Target, a PTS EIIA type-4 domain-containing protein from Holdemania (possibly one domain of it): MRYLIAGHGDYAQGVLNTLKFFKDDLNNVDLLPYNNDFEQQLQAYLDRRDPAEPLCVVTDLVGGSVNLEAMRQLQTRDFYLISGANISLLLEMLFSEVSDGAQIEEIVNAAKDQMVYVNAMMGARSE

Starting antibody Fv: VH: QVQLQQSGGGLVQPGGSMKIFCAASGFKFKIYVVDWVRQSPEKGLEWVAEIKIAKNGGETYYAESVKGRFTITRDDSKSRMSLQMNSLRAEDTGIYYCSGGLDFIEYWGQGTTVTVSS VL: DIQLTQTPLSLPVSLGDQASISCRSSQSLVDSDGKNMLHWYLQKPGQSPKLLIYKASVRESGVPDRFSGSGSGTDFTLKISSVEAEDLGVYFCSQNYDLTTFGGGTKLEIK

Predicted complex (target, then binder):
């Protein structure tokens, strides 16, 4: 599985830098930061990639400009698309060697449990 | 393959009512913003109404020329939308397109003719 | 409402000619991400409109590279480098910066 991380500002680089603390081999992770030519650059990336290698595109914000363009491309192209990923989600995908959409959905659903208001969790322990 | 299939339309007298329909296939309808756009020789393409996705509250918007007379609705479980048109006027005559997209209009139906004449 | 003014209303051409169509907006169409929310549609005779170019300059899938869009803010241009018979019809610009409005159309026809 190849990953393309796309987002506004330093999102893509920041995610990559964070993942490097946990996994040594990230040669399968590409970056596409948002810019004025993003739509054309995404199209060019999708045109030049190896179609035999599965692709998962990771976008920063559900419904943001990056995500909407990726969704538009998904209407005519074959790849997996996730958005709003936390670090736990991305690590699980990288370590589990994911191969299909059912596995992706399972990992996404589990990763939602990693968004926690810790103050409430610690209060519940006293009961 | 995305398709928007329209039905309804025809001749109606001024002051009358009509409902027109649009059925979607080849995509997950519930993630699309959907619109009605009409076309006449006098006004060209004229936006009529829009309904947002249910996840964002399903808000409806209308052109001033149809506000209070037209009602746009969607049924995501059946991949359908409709336009109820009441108190019809001669200036409502035209070809009505259902349309939709993730953000801006990407797809158009085949069009259905509404003729308001006595 | 945002007004879109297209020029010319009619554009007679010979096959192989270059064509240029202008769309002017009553206000800026640049969104919070710096993108121009201006789109081009082609309506061939007897057909529904079809998306040709979105966000001023991005070609829709399957659109030949002889079509190009340019401009920013309030002034936009659609160009056809060498007109073919299949390009004939009415071209509309549209904005979705605030609701949706359409230009008056430009008819591309054989002279």
């Amino acid at each position: 599985m190849r990953y393309l991380i796309a987002g506004h500002g330093d999102y893509a680089q920041g995610v990559l830098n964070t993942l490097k603390f946990f996994k040594d081999d990230l040669n399968n992770v590409d970056l596409l930061p948002y810019n004025n030519d993003f739509e054309q650059q995404l199209q060019a990336y999708l045109d030049r990639r190896d179609p035999a290698e599965p692709l998962c595109v990771v976008t920063d914000l559900v419904g943001g400009s990056v995500n909407l363009e990726a969704m538009r491309q998904l209407q005519t192209r074959d790849f997996y698309l996730i958005s709003g990923a936390n670090i736990s989600l991305l690590l699980e995908m990288l370590f589990s060697e994911v191969s299909d959409g059912a596995q992706i959905e399972e990992i996404v659903n589990a990763a939602k449990d990693q968004m926690v208001y810790v103050n409430a969790m610690m209060g519940a322990r006293s009961e | 393959q995305v398709q928007l299939q329209q039905s309804g339309g025809g001749l109606v007298q001024p002051g009358g009512s009509m409902k027109i329909f649009c059925a979607a296939s080849g995509f997950k309808f519930k993630i699309y913003v959907v619109d009605w756009v009409r076309q006449s020789p006098e006004k060209g393409l004229e936006w009529v109404a829009e309904i947002k996705i249910a996840k964002n509250g399903g808000e409806t918007y209308y052109a001033e020329s149809v506000k209070g007379r037209f009602t746009i609705t969607r049924d995501d479980s059946k991949s359908r939308m409709s336009l109820q048109m009441n108190s019809l006027r001669a200036e409502d005559t035209g070809i009505y397109y259902c349309s939709g997209g993730l953000d801006f209009i990407e797809y158009w139906g085949q069009g259905t003719t509404v003729t308001v004449s006595s | 409402d945002i007004q879109l003014t297209q020029t010319p209303l009619s554009l007679p051409v010979s096959l192989g000619d270059q064509a240029s169509i202008s769309c002017r907006s009553s206000q800026s169409l640049v969104d919070s991400d710096g993108k121009n929310m201006l789109h081009w549609y082609l309506q061939k005779p007897g057909q529904s409109p079809k998306l040709l170019i979105y966000k001023a300059s991005v070609r829709e899938s399957g659109v030949p590279d002889r079509f190009s869009g340019s401009g920013s803010g309030t002034d936009f241009t659609l160009k056809i480098s060498s007109v073919e018979a299949e390009d004939l019809g009415v071209y509309f610009c549209s904005q979705n910066y605030d609701l949706t409005t359409f230009g008056g159309g430009t008819k591309l026809e054989i002279k």

The site combines two helical stretches of the target, F38 to Q43 and S65 to T76, with loop residues H8, Y34 to D37 and V62. The heavy chain, mainly through CDR-H3, meets L68, M71, R72 and Q75. The light chain covers H8, Y34 to N36, E39, Q43, S65 and E69, and also reaches R72.

Binder residues are marked heavy or light, and unmarked residues are the target's. Numbering is sequential along each chain. Each step is compared with the baseline, the best design so far, which changes only where stated. All structures and effects come from comparing computer predictions, and none is measured.

## Step 1: light Y54A

Light Y54, a framework residue, hydrogen-bonds to Q43 and E69 and rests against E69 and R72. With alanine here, predicted binding deteriorates sharply, and no reliable complex emerges. Alanine lacks both the ring and the hydroxyl, so the swap probably removes packing and polar links to both helices at once.

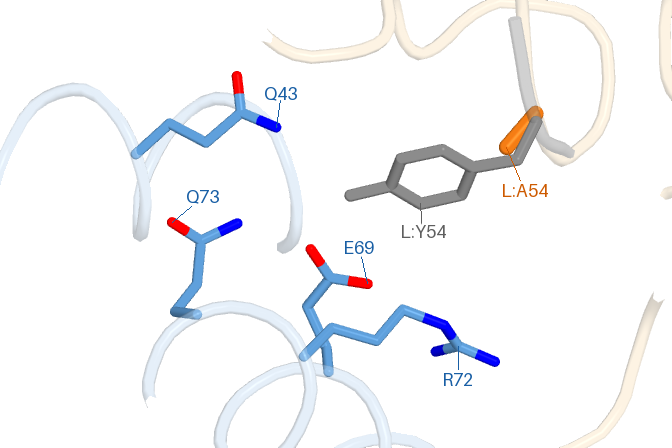
Light Y54A with target Q43, E69, R72 and Q73, showing the old side chain in gray, the new one in orange and the target's residues in blue. Here and below, any dashes link polar atoms that lie close in one sampled model; the discussion ignores those that don't recur across predictions.

## Step 2: light K35Y and Y54K

Light K35 in CDR-L1 forms a salt bridge with E39, hydrogen-bonds to the backbone of N35 and N36, and lies against Y34. Light Y54 spans Q43, E69 and R72. The model suggests that the pair greatly loosens binding, leaving the placement uncertain. Tyrosine cannot replace the salt bridge, and the new lysine may be repelled by R72. Either could be responsible.

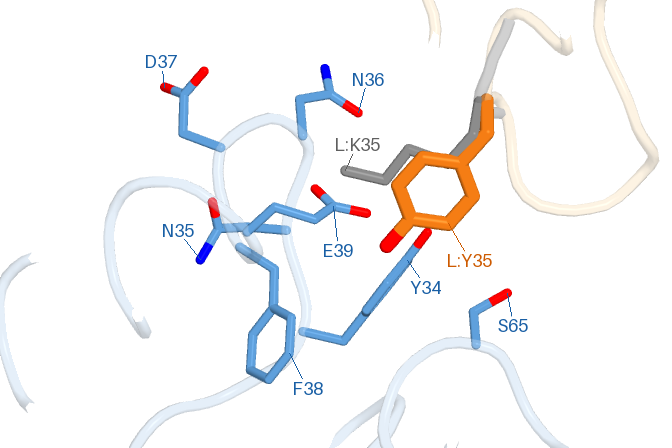
Light K35Y, overlaid on the baseline pose, with target Y34 to E39 and S65.

## Step 3: light D31N, Y54F and K55N

Light D31 grazes S65, and light Y54 hydrogen-bonds to Q43 and E69. Light K55 in CDR-L2 pairs with E39 while sitting near the similarly charged R72. Predicted affinity is much worse, with no dependable pose. Losing the tyrosine hydroxyl and the salt bridge may outweigh any relief of repulsion, though the swaps cannot be separated.

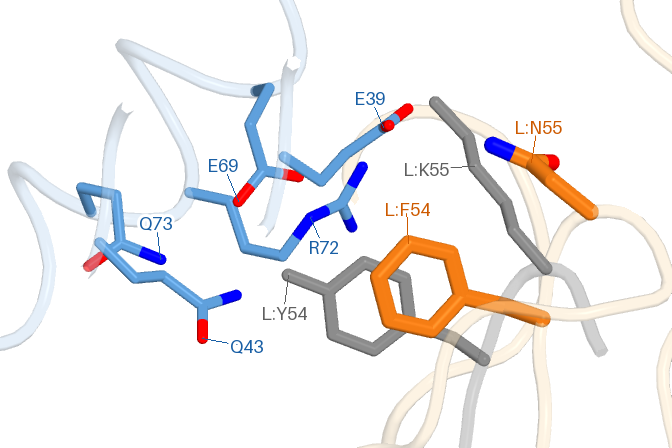
Light Y54F and K55N with target E39, Q43, E69, R72 and Q73.

## Step 4: heavy I31V and Y107H

Heavy I31 in CDR-H1 only brushes M71, while heavy Y107 in CDR-H3 lies against Q75 and hydrogen-bonds to it. This variant is predicted to bind more tightly and becomes the baseline. Heavy V31 now packs against M71, and heavy H107 keeps the bond to Q75. The smaller side chains may let the heavy chain settle more closely, but neither swap is tested alone.

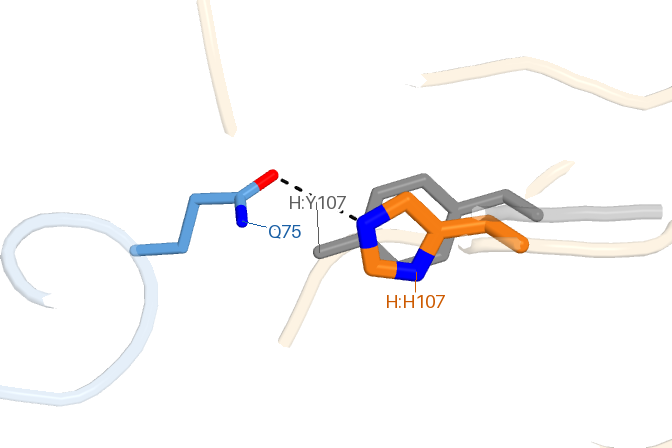
Heavy Y107H with target Q75.

## Step 5: heavy F104E and E106S

Both CDR-H3 residues lie against R72, and heavy E106 adds a salt bridge to it and a hydrogen bond to Q75. The variant shows poorer predicted binding. Heavy E104 forms its own salt bridge with R72, but heavy S106 makes no lasting contact. The baseline's salt bridge from heavy D103 to R72 also disappears, as does the bond from heavy H107 to Q75. One new charge pair apparently cannot repay these losses.

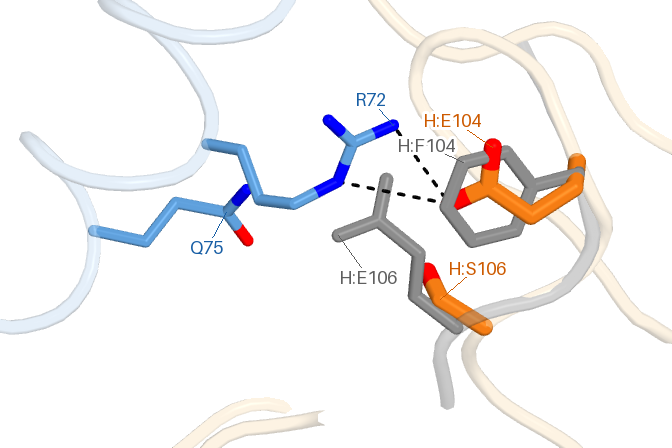
Heavy E106S and F104E with target R72 and Q75.

## Step 6: heavy F27E and F104E

Heavy F27 in CDR-H1 has marginal contact with L74, and heavy F104 rests on R72. Modeled binding deteriorates severely, and the complex has no trustworthy pose. Heavy E104 may crowd negative charge between heavy D103 and E106, while heavy E27 could disturb the packing of its own loop. Their shares are unknown.

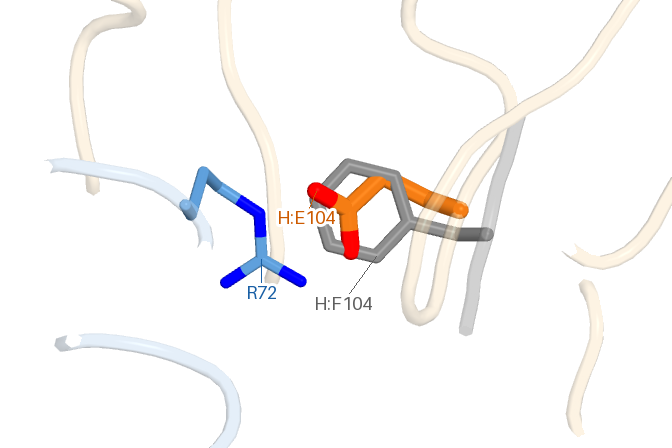
Heavy F104E, overlaid on the baseline pose, with target R72.

## Step 7: heavy F27L, light Y54S and K55E

Heavy F27 skims L74, light Y54 contacts Q43, E69 and R72, and light K55 pairs with E39. The model suggests that these swaps loosen binding greatly, and it finds no settled placement. Serine is probably too short to stand in for tyrosine, and light E55 would face the negative charge of E39.

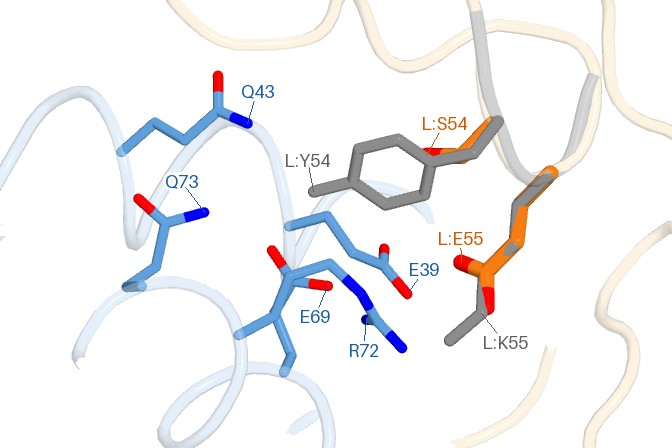
Light Y54S and K55E, overlaid on the baseline pose, with target E39, Q43, E69, R72 and Q73.

## Step 8: heavy F104W

Heavy F104 lays its ring against R72. With tryptophan, predicted affinity worsens. The larger ring still meets R72, but heavy D103 loses both its salt bridge to R72 and its packing on L68. Light K55 is no longer close to R72, which does not compensate. The extra bulk likely displaces the arginine or the neighboring loop residues.

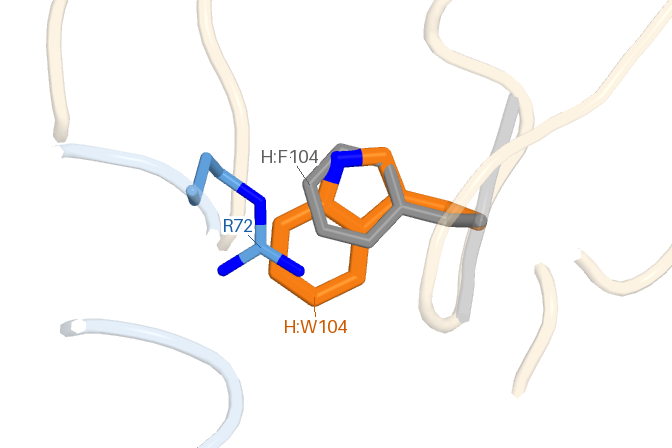
Heavy F104W with target R72.

## Step 9: heavy L102Q, light D33N and R59K

Heavy L102 in CDR-H3 sits against M71 and R72. Light D33 in CDR-L1 touches Y34 and hydrogen-bonds to S65, and light R59 in CDR-L2 has a backbone-mediated hydrogen bond with Q43. The variant is predicted to bind far less tightly, with no reliable pose. Plausible costs are a polar amide beside the nonpolar M71 and the loss of charge at light position 33.

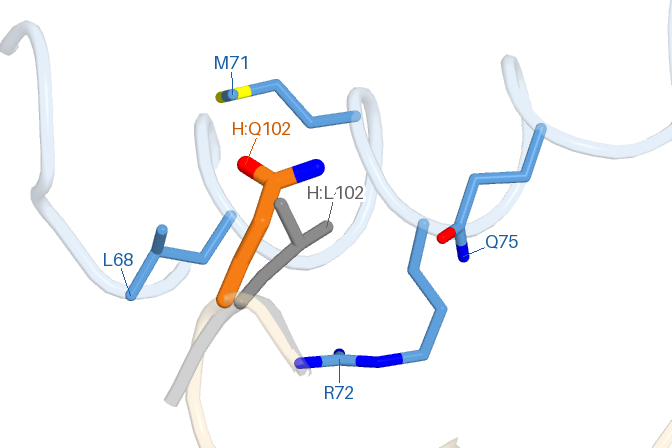
Heavy L102Q, overlaid on the baseline pose, with target L68, M71, R72 and Q75.

## Step 10: heavy D103F and light Y54F

Heavy D103 touches L68 and pairs with R72, while light Y54 hydrogen-bonds to Q43 and E69. The variant shows much poorer predicted binding and cannot be placed with confidence. Phenylalanine supplies neither the salt bridge nor the hydrogen bonds. As in step 3, light Y54F has company, so the value of its lost hydroxyl remains an inference.

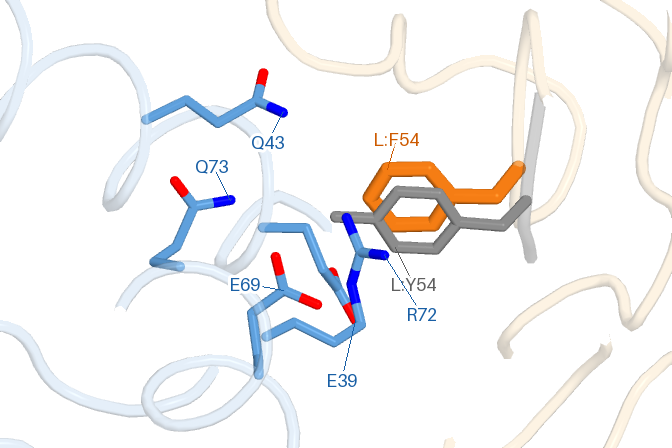
Light Y54F with target E39, Q43, E69, R72 and Q73.

## Step 11: heavy L102W, light K35R and R59L

Heavy L102 contacts M71 and R72, light K35 engages Y34 to N36 and E39, and light R59 bonds to Q43. Predicted binding deteriorates steeply, and the pose is uncertain. Tryptophan may be too large for the leucine's space. Arginine keeps the charge at light position 35, but its broad tip may fit the target's backbone less well.

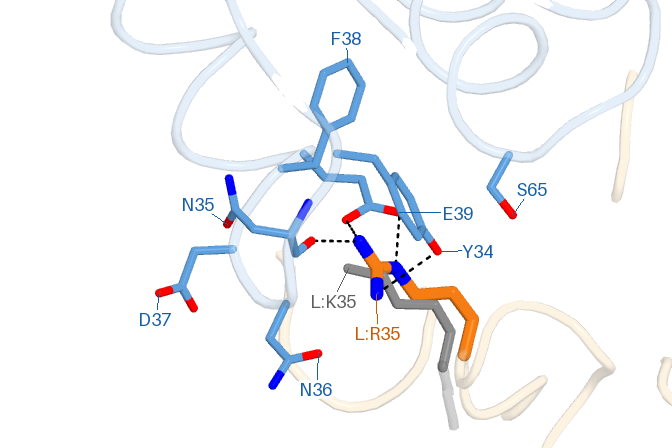
Light K35R with target Y34 to E39 and S65.

## Step 12: heavy Y32R

Heavy Y32 in CDR-H1 hydrogen-bonds to Q75. The modeled complex suggests that arginine here loosens binding substantially. Heavy R32 still bonds to Q75, but heavy H107 no longer does. That change hardly explains so large a drop. The ring may support the surrounding loops, or added positive charge may be unwelcome on the face that meets R72.

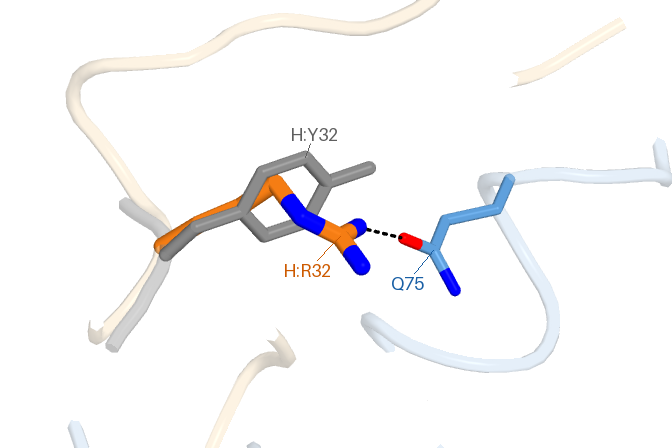
Heavy Y32R with target Q75.

## Step 13: heavy L102Y

Heavy L102 lies against M71 and R72. With tyrosine, predicted affinity is far worse. The ring keeps both contacts and also reaches Q75. However, R72 loses its salt bridge with heavy D103, gains one with light E60, and is no longer near light K55. The bulkier residue seems to push R72 into a less favorable arrangement, despite touching more of the target.

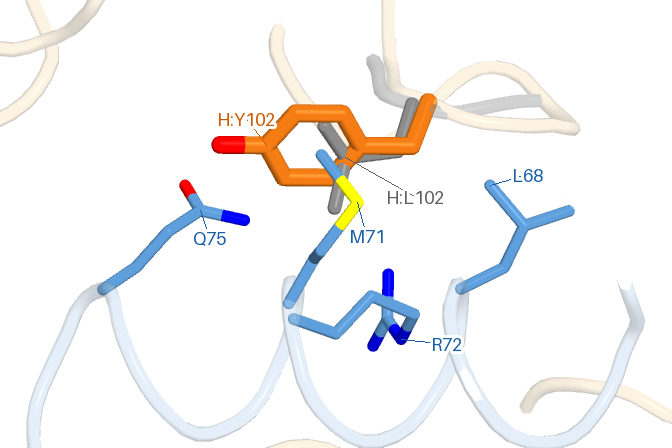
Heavy L102Y with target L68, M71, R72 and Q75.

## Step 14: light D33E

Light D33 rests against Y34 and hydrogen-bonds to S65. The glutamate variant is predicted to bind more tightly and is carried forward as the baseline. Light E33 keeps those contacts and adds hydrogen bonds to H8 and Y34, while light S57 gains one to Q40. The extra methylene probably lets the same charge reach these polar partners with better geometry.

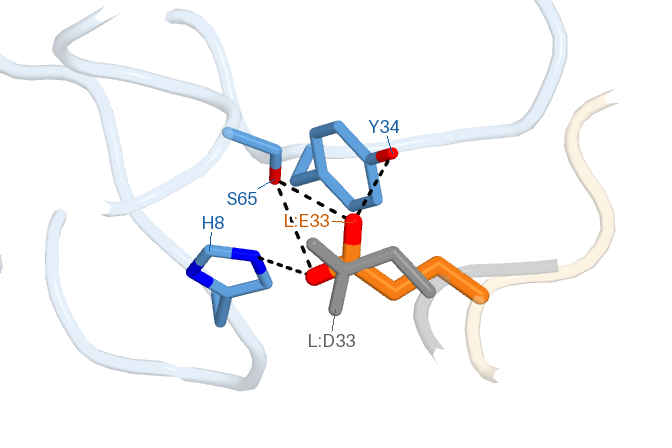
Light D33E with target H8, Y34 and S65.

## Step 15: heavy E106D, light E33D and K35N

Heavy E106 engages R72 and Q75, light E33 bonds to H8, Y34 and S65, and light K35 holds Y34 to N36 and E39. The variant shows poorer predicted binding. Heavy D106 keeps its salt bridge but loses the packing on R72 and the bond to Q75. Light D33 still reaches all three partners, whereas light N35 bonds to Y34 and S65 and gives up E39.

R72 again trades heavy D103 for light E60, and light R59 loses Q43. All three swaps shorten a side chain, so lost reach is a likely cost, along with the lysine's charge.

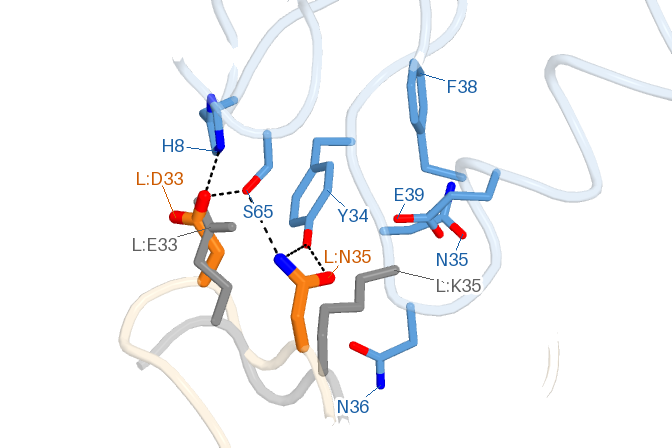
Light K35N and E33D with target H8, Y34, N35, N36, F38, E39 and S65.

## Step 16: heavy L102V and E106Q, light R59T

Heavy L102 contacts M71 and R72, heavy E106 engages R72 and Q75, and light R59 bonds to Q43. Modeled binding deteriorates markedly. Heavy V102 touches L68 and M71 but misses R72, heavy Q106 retains only its packing on R72, and light T59 just grazes Q43. At Q40, packing from light V58 replaces the bond from light S57. A weaker grip on R72 is a plausible cause, though no swap is isolated.

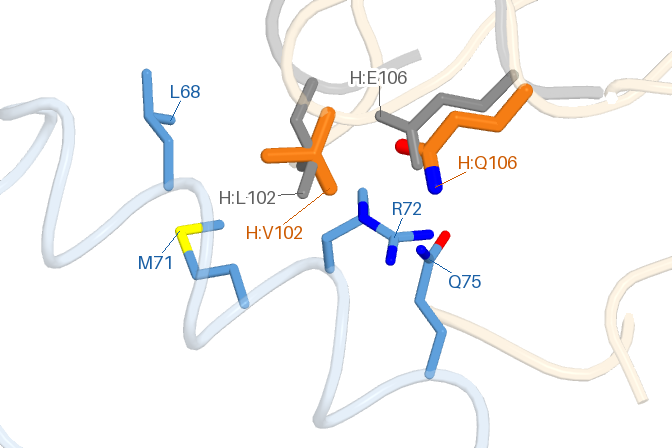
Heavy L102V and E106Q with target L68, M71, R72 and Q75.

## Step 17: light S57R, E60A and D98G

Light S57 in CDR-L2 hydrogen-bonds to Q40. Neither light E60 in the same loop nor light D98 in CDR-L3 has a persistent target contact. The model suggests that the three swaps tighten binding, and they enter the baseline.

Light R57 forms a salt bridge with D37 and a hydrogen bond to the backbone of N36, although light Y54 loses its bond to Q43. Light A60 and G98 make no stable contacts. The arginine offers the most visible explanation, but removing two acids may also suit this acidic part of the target, so the credit belongs to the set.

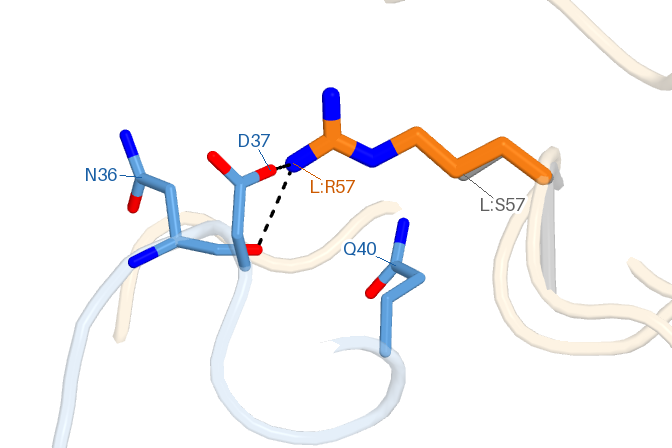
Light S57R with target N36, D37 and Q40.

## The resulting design

The best design is that of step 17, carrying heavy I31V and Y107H and light D33E, S57R, E60A and D98G. It is predicted to bind far better than the starting Fv, and its interface is modeled with confidence.

Final Fv: VH: QVQLQQSGGGLVQPGGSMKIFCAASGFKFKVYVVDWVRQSPEKGLEWVAEIKIAKNGGETYYAESVKGRFTITRDDSKSRMSLQMNSLRAEDTGIYYCSGGLDFIEHWGQGTTVTVSS VL: DIQLTQTPLSLPVSLGDQASISCRSSQSLVDSEGKNMLHWYLQKPGQSPKLLIYKARVRASGVPDRFSGSGSGTDFTLKISSVEAEDLGVYFCSQNYGLTTFGGGTKLEIK

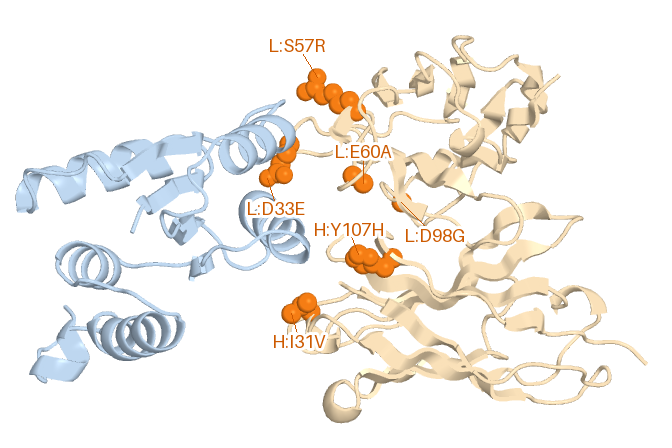
The final complex, with the target in pale blue, the binder in pale orange and side chains that differ from the start as orange spheres.

## What the predictions favor

Around R72, the predictions favor closely fitted nonpolar side chains together with acids: heavy L102 and F104 for packing, and heavy D103 and E106 for salt bridges. Framework light Y54 adds a ring against R72 and a hydrogen bond to E69, and every variant replacing it fares far worse. Beside this cluster, heavy V31 meets M71, and Q75 takes hydrogen bonds from heavy Y32, E106 and H107.

Across the rest of the site, the predictions favor long charged side chains. Light E33 reaches H8, Y34 and S65, light K35 and K55 pair with E39, and light R57 pairs with D37. The evidence for those three basic residues comes from contacts and combined swaps.

The changes to avoid are larger rings at heavy positions 102 and 104, arginine at heavy 32, and loss of the light Y54 ring. Removing the charges that face R72 and E39 also looks unfavorable. An added contact is a poor guide when it displaces an existing one: every modeled complex that loses the salt bridge from heavy D103 to R72 is predicted to bind less well.